# Mutating a minibinder against a CBS domain-containing protein

The target is a CBS domain-containing protein.

Target sequence: MLPSLGEIPKKRKELGLTQSRLALSAGVSQSIIAKIEAGSVDPSYSVVQRLFSALERAGVESPARRVDELISRPVVSVARTQLVRDAVDLMRRRGYSQLPVFEGGRCVGSISEKTILDRAARGESLESVLALRVREIMDSPLPVVNSDTPLESVLGLLQSNYGVLVSKGENIVGILTKSDILKSKR

Starting binder sequence: MTKEEAKKKFLKLYESALNSVKDGEGRSKEALEEIKIYAEAVKKGELTEKAIKSLIEVVLFLMQ

Every structure and effect described here comes from a computer prediction, and none has been measured.

## Ile35Phe and Leu47Ile

This mutant ranks worse than the starting binder, the first parent sequence. Ile35, in the binder's second helix, rests against target Leu117, whereas phenylalanine finds no lasting contact. Ile47, in a loop, sits more firmly against target Ala121 than leucine does, but that gain may not repay the lost hydrophobic contact.

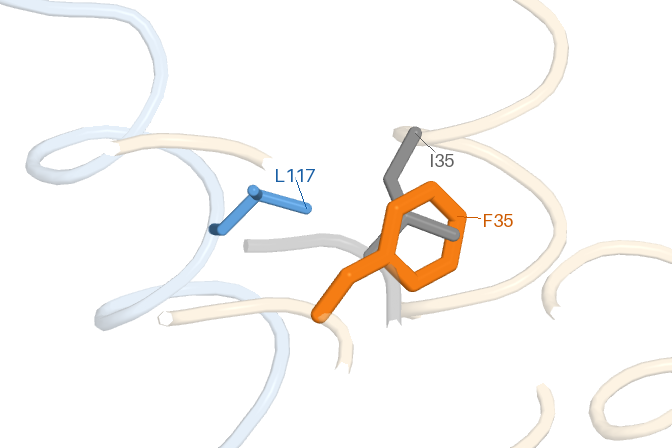
Ile35Phe beside target Leu117, with the old side chain gray, the new one orange and target residues blue. The close-ups each come from a single predicted structure, whose polar contacts are dashed; some don't hold up in repeat predictions, and the text doesn't count them.

## Glu34Asp and Leu62Arg

Predicted binding is weaker with this pair. Shortening Glu34 keeps its contact with target Lys114 but gives up Leu117. In the binder's third helix, Arg62 gains a salt bridge to target Glu113 and a hydrogen bond to the Tyr96 backbone, while losing leucine's contact with Leu117. Although binder Leu55 now reaches Leu117, the new polar bonds may be a poor trade for nonpolar packing.

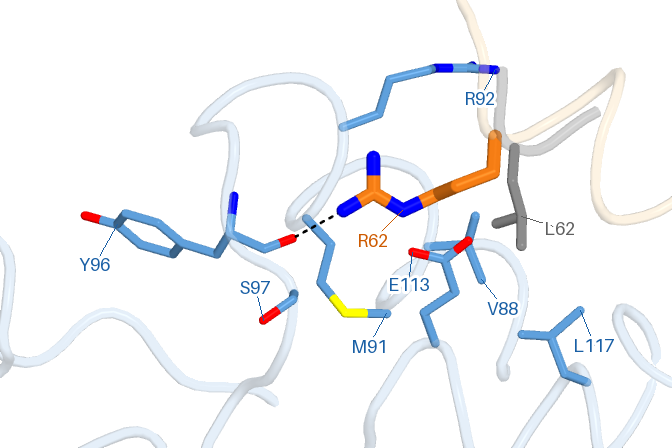
Leu62Arg among target residues including Tyr96, Glu113 and Leu117.

## Glu34Trp, Leu55Gly and Phe61Val

The triple mutant ranks far worse and cannot be placed reliably on the target. In the parent, Leu55 covers target Ala120 and Ala121, and Phe61 lies against Val88, Arg92, Leu126 and Leu130. Shrinking both removes much hydrophobic surface, and glycine also tends to destabilize helices. Bulky Trp34 may add to the trouble.

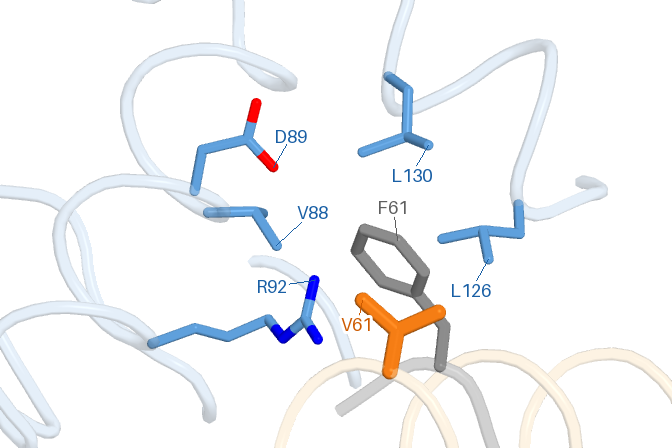
Phe61Val with target Val88, Asp89, Arg92, Leu126 and Leu130.

## Tyr38His and Leu55Ile

These mutations rank far lower, leaving the binding arrangement uncertain. The parent's Tyr38 lies over target Leu117 and Ala121 and hydrogen-bonds to Asp118, a combination the shorter histidine may be unable to span. Isoleucine branches closer to the backbone than leucine and could fit poorly against target Ala120 and Ala121. Either change might be responsible.

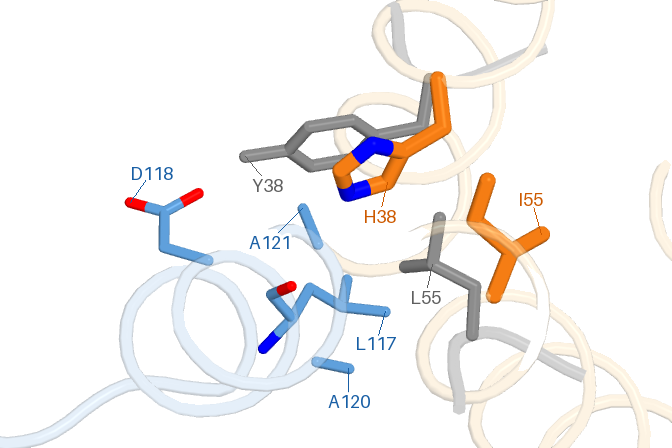
Tyr38His and Leu55Ile laid onto the parent's pose, near target Leu117, Asp118, Ala120 and Ala121.

## Tyr38His, Ala51Val and Leu62Phe

Predicted binding is much weaker, and no dependable complex emerges. A second large drop with His38 suggests that the tyrosine matters, without isolating it. Valine may also crowd target Ala121, which the small Ala51 touches. The effect of Phe62, replacing a leucine against target Glu113 and Leu117, cannot be read here.

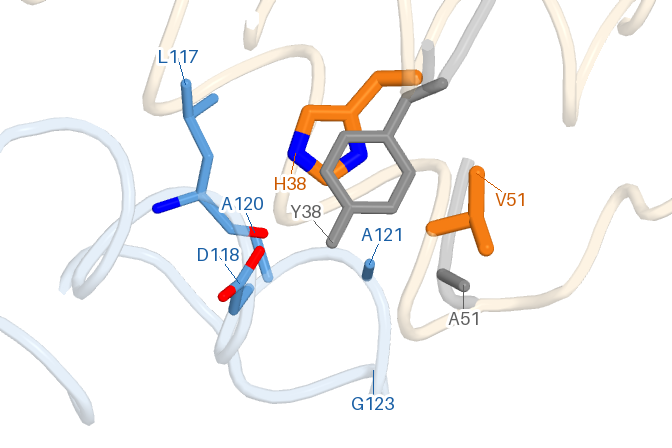
Tyr38His and Ala51Val laid onto the parent's pose, near target Leu117, Asp118, Ala121 and Gly123.

## Glu25Leu and Leu62Trp

The pair ranks worse. Loop position 25 has no steady contact in either form, which directs attention to Trp62. It reaches target Val88 and Arg92 and keeps Glu113, but leaves Leu117. Meanwhile binder Phe61 loses its backbone hydrogen bond to Arg92 and its contact with Leu130, so the two large neighboring rings may be competing for room.

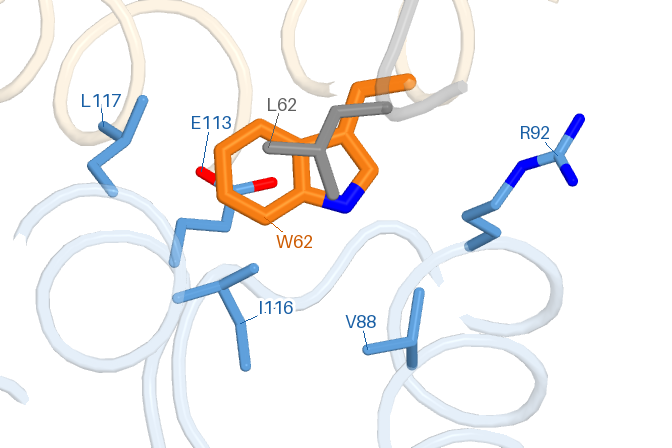
Leu62Trp with target Val88, Arg92, Glu113, Ile116 and Leu117.

## Glu34Gly and Ala51Ser

This mutant ranks better and becomes the parent sequence. Ser51 keeps alanine's contact with target Ala121, and its hydroxyl allows hydrogen bonds to the backbone of Ala121 and Gly123, where a target helix ends. Gly34 only grazes target Lys114 and Leu117, but it removes a negative charge near Asp118. Binder Tyr38 also settles against Asp118, and Leu55 against Leu117. The new bonds, the relief of repulsion or both could explain the gain.

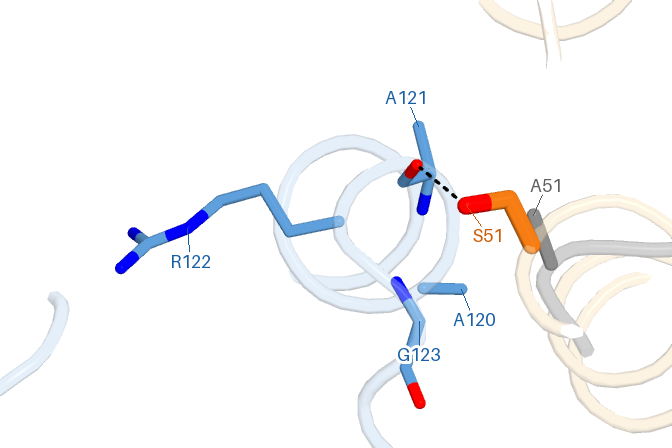
Ala51Ser beside target Ala120, Ala121, Arg122 and Gly123.

## Lys29Tyr, Val58Ile and Phe61Asp

Against the new parent, this combination ranks far worse, with no trustworthy placement. Lys29 has no steady contact to lose, but Val58 nestles among target Ile116, Leu117, Ala120 and Leu126, where a larger side chain may be awkward. Asp61 puts a charge where phenylalanine meets a largely hydrophobic patch, probably the harsher change.

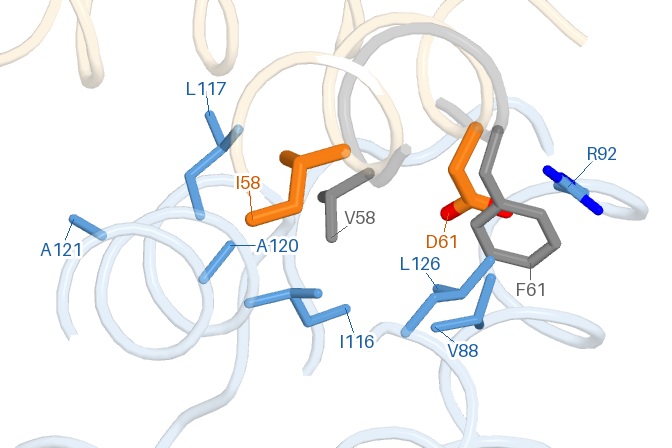
Val58Ile and Phe61Asp laid onto the parent's pose, with target residues including Val88, Arg92, Leu117 and Leu126.

## Ser28Ala, Glu30Asp and Phe61Val

Predicted binding weakens. Val61 retains the backbone hydrogen bond to target Arg92 and the contact with Leu126, but no longer packs against Val88, Arg92 or Leu130. Asp30 loses glutamate's hydrogen bond to target Ser97, Ala28 loses a faint touch on Glu113, and binder Ser54 lets go of Gly123. The vacated hydrophobic patch is a plausible cause.

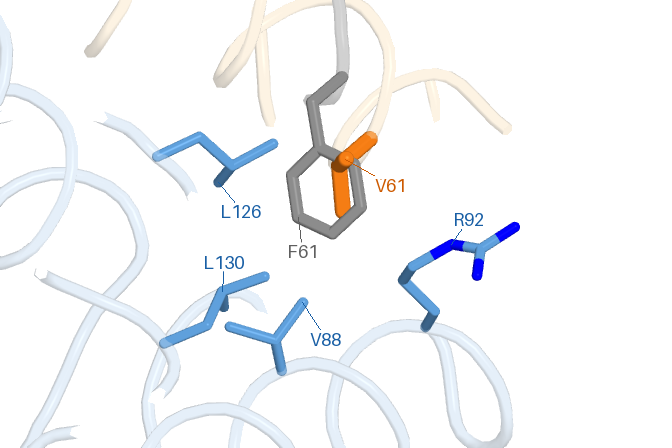
Phe61Val with target Val88, Arg92, Leu126 and Leu130.

## Lys29Tyr and Phe61Leu

The ranking is about unchanged, and the parent stays. Tyr29 makes no steady contact, while Leu61 preserves all of phenylalanine's, so an aromatic ring seems unnecessary there. Binder Ser54 loses its hold on target Gly123, and Glu57 its hydrogen bond to the Leu126 backbone, at little apparent cost.

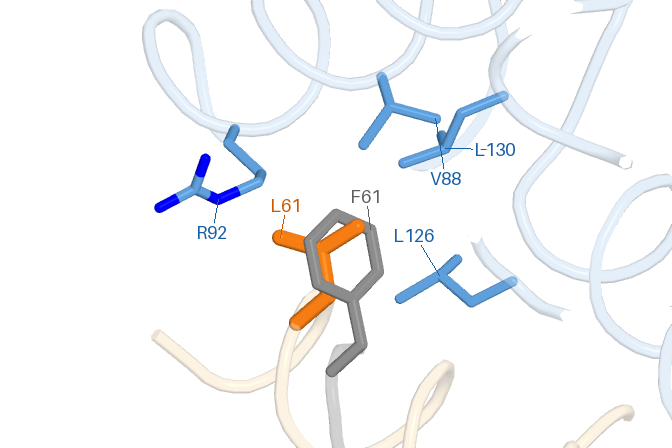
Phe61Leu with target Val88, Arg92, Leu126 and Leu130.

## Glu30Asp, Phe61Leu and Leu62Ile

This mutant ranks about level with the parent and is not kept. Leu61 still meets target Val88, Arg92 and Leu126, and Ile62 keeps Glu113 and Leu117. Several contacts go, including the hydrogen bonds from position 30 to target Ser97 and from position 61 to Arg92. Retaining most of the hydrophobic packing appears sufficient, which makes Asp30 a less likely cause of the earlier drop.

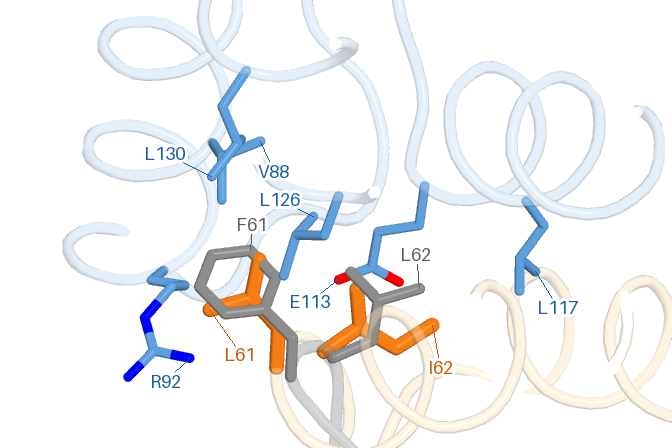
Phe61Leu and Leu62Ile with target Val88, Arg92, Glu113, Leu117, Leu126 and Leu130.

## Phe61Arg and Gln64Arg

The double arginine mutant ranks lower. Arg61 forms a salt bridge with target Asp89, but lies near the positive Arg85 and Arg92 and gives up Val88 and Leu130. Arg64, at the binder's tip, adds more positive charge near Arg92, and binder Leu62 loses Leu117. Repulsion and lost packing probably outweigh the salt bridge.

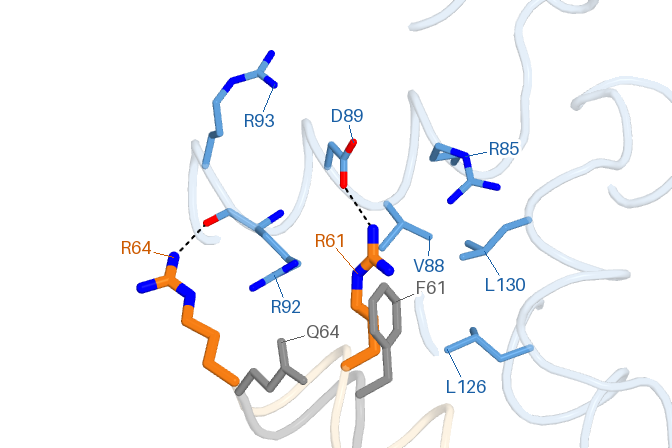
Phe61Arg and Gln64Arg with target residues including Arg85, Asp89 and Arg92.

## Glu30Ile, Ser51Thr and Ser54Ala

Predicted binding is far weaker, and the binder's position becomes unreliable. All three mutations alter hydrogen-bonding residues. Ile30 cannot replace glutamate's bond to target Ser97, and Ala54 lacks the hydroxyl that suits the exposed backbone of Gly123 and Glu124. Thr51 keeps a hydroxyl, but its extra methyl may crowd target Ala121.

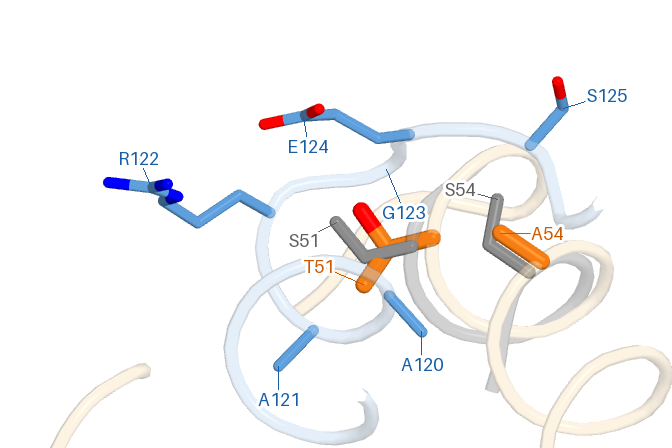
Ser54Ala and Ser51Thr along the target stretch from Ala120 to Ser125.

## Ser28Tyr, Glu30His and Val58Phe

This set ranks worse. Phe58 keeps valine's partners and adds target Ser125 and Val129, yet touching more residues need not mean fitting better. Tyr28 finds no steady partner, His30 loses the hydrogen bond to target Ser97, and binder Ser54 loses its bond to Gly123. The contacts do not single out a cause.

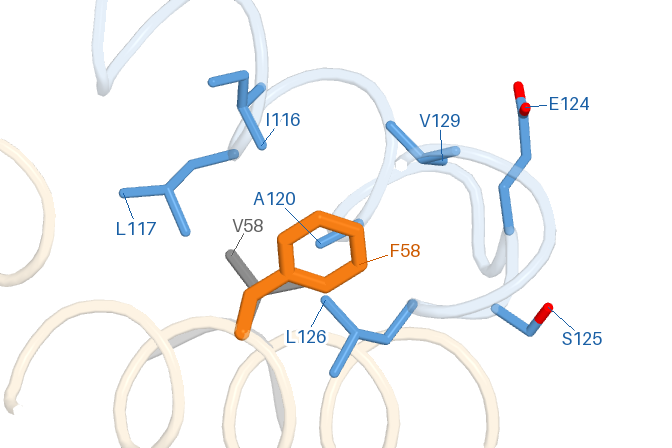
Val58Phe among target residues including Ile116, Leu117, Ser125, Leu126 and Val129.

## Lys50Leu, Leu55Ser and Phe61His

The mutant ranks far lower, with no credible bound arrangement. Ser55 withdraws the leucine from target Leu117, Ala120 and Ala121, while His61 brings a more polar ring to the patch around Val88 and Leu126. Weakening both hydrophobic sites probably matters more than replacing Lys50, which touches only target Gly123.

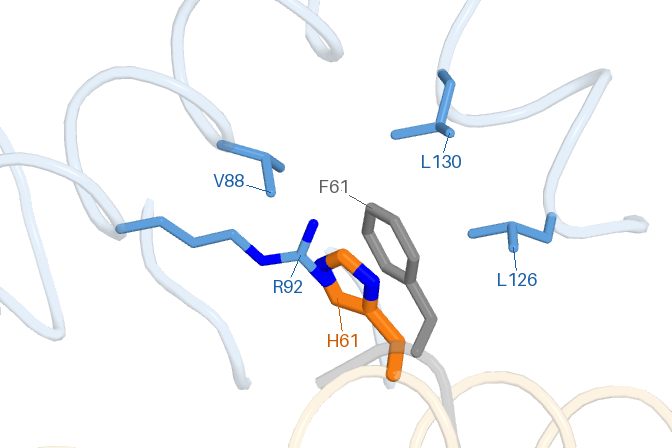
Phe61His laid onto the parent's pose, with target Val88, Arg92, Leu126 and Leu130.

## Ala31Gly, Ser54Glu and Glu57Tyr

These changes rank far worse, and the complex is too uncertain to interpret. Gly31 removes the methyl that meets target Glu113 and may loosen the second helix. Glu54 brings a long, charged side chain to the backbone of target Gly123 and Glu124, where it cannot donate a hydrogen bond. Tyr57 may disrupt glutamate's bond to the Leu126 backbone.

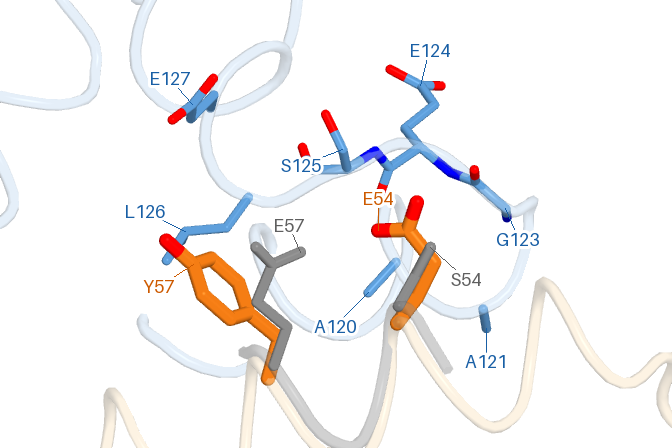
Ser54Glu and Glu57Tyr laid onto the parent's pose, near target Gly123, Glu124 and Leu126.

## Ser54Asn, Phe61Val and Leu62Phe

Predicted binding is stronger, and this mutant becomes the parent sequence. Asn54 preserves the hydrogen bonds to the backbone of target Gly123 and Glu124. Val61 keeps only its backbone bond to Arg92, but Phe62 trades Leu117 for Val88, Met91 and Ile116 while still touching Glu113. The gain comes despite binder Lys50 and Ser51 losing Gly123, and Glu57 losing its hydrogen bond to Leu126.

Val61 and Phe62 each appeared earlier in mutants that ranked lower. Together, the small valine may make room for the ring, which takes over the contact with Val88. That is an inference, since Asn54 arrives with them.

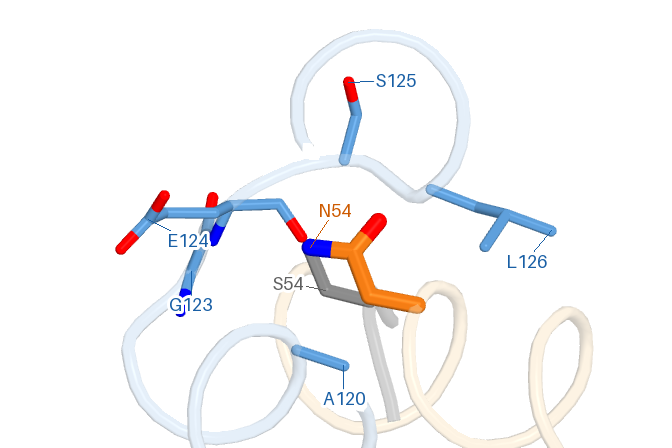
Ser54Asn with target Ala120, Gly123, Glu124, Ser125 and Leu126.

## Ile37Val, Leu47Thr and Leu55His

This mutant ranks far worse and has no reliable position on the target. The parent's Ile37 and Leu47 only brush target Lys114 and Ala121, respectively. Suspicion therefore falls on His55, a polar ring where leucine fits against the nonpolar Leu117, Ala120 and Ala121.

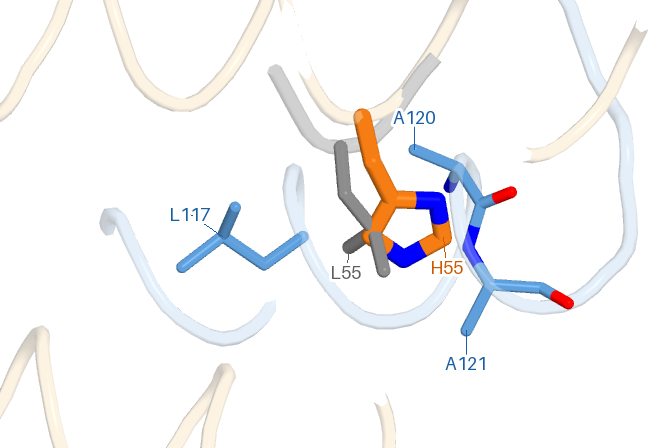
Leu55His beside target Leu117, Ala120 and Ala121.

## What this target wants from a binder

The best design carries Glu34Gly, Ala51Ser, Ser54Asn, Phe61Val and Leu62Phe. It ranks better than the starting binder, and its interface is predicted with confidence.

Final binder sequence: MTKEEAKKKFLKLYESALNSVKDGEGRSKEALEGIKIYAEAVKKGELTEKSIKNLIEVVLVFMQ

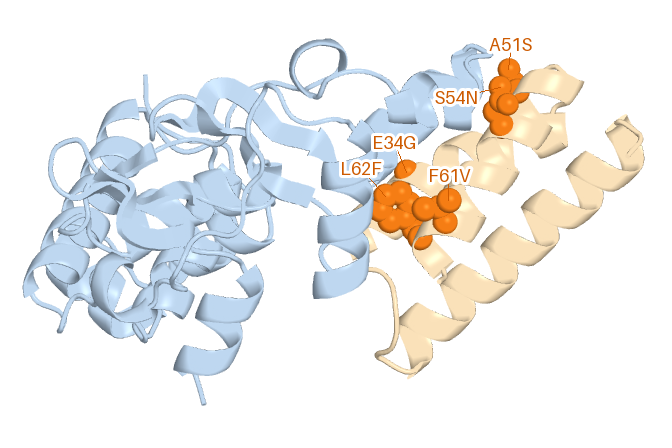
The final complex, with the target pale blue, the binder pale orange and side chains that differ from the start as orange spheres.

The predictions favor hydrophobic cover for the target helix bearing Ile116, Leu117, Ala120 and Ala121. Binder Leu55 and Val58 supply it, along with Tyr38, which also hydrogen-bonds to Asp118. Every mutant altering one of these ranks lower, though always with other mutations present. The area around target Val88 favors a sizable nonpolar side chain, either phenylalanine or leucine at binder position 61, or Phe62 beside a small Val61.

Compact hydrogen-bond donors, Ser51 and serine or asparagine at 54, suit the target backbone from Ala121 to Glu124. At the edge of the final interface, binder Arg27 and Glu30 form salt bridges with target Glu113 and Lys178, and Ser28 hydrogen-bonds to Ser97. Position 34 tolerates glycine, which avoids a negative charge near target Asp118.

The predictions argue against charged residues at binder positions 61 and 62, tryptophan next to Phe61, added positive charge near target Arg92, branched side chains at 51, and small or polar replacements for Leu55.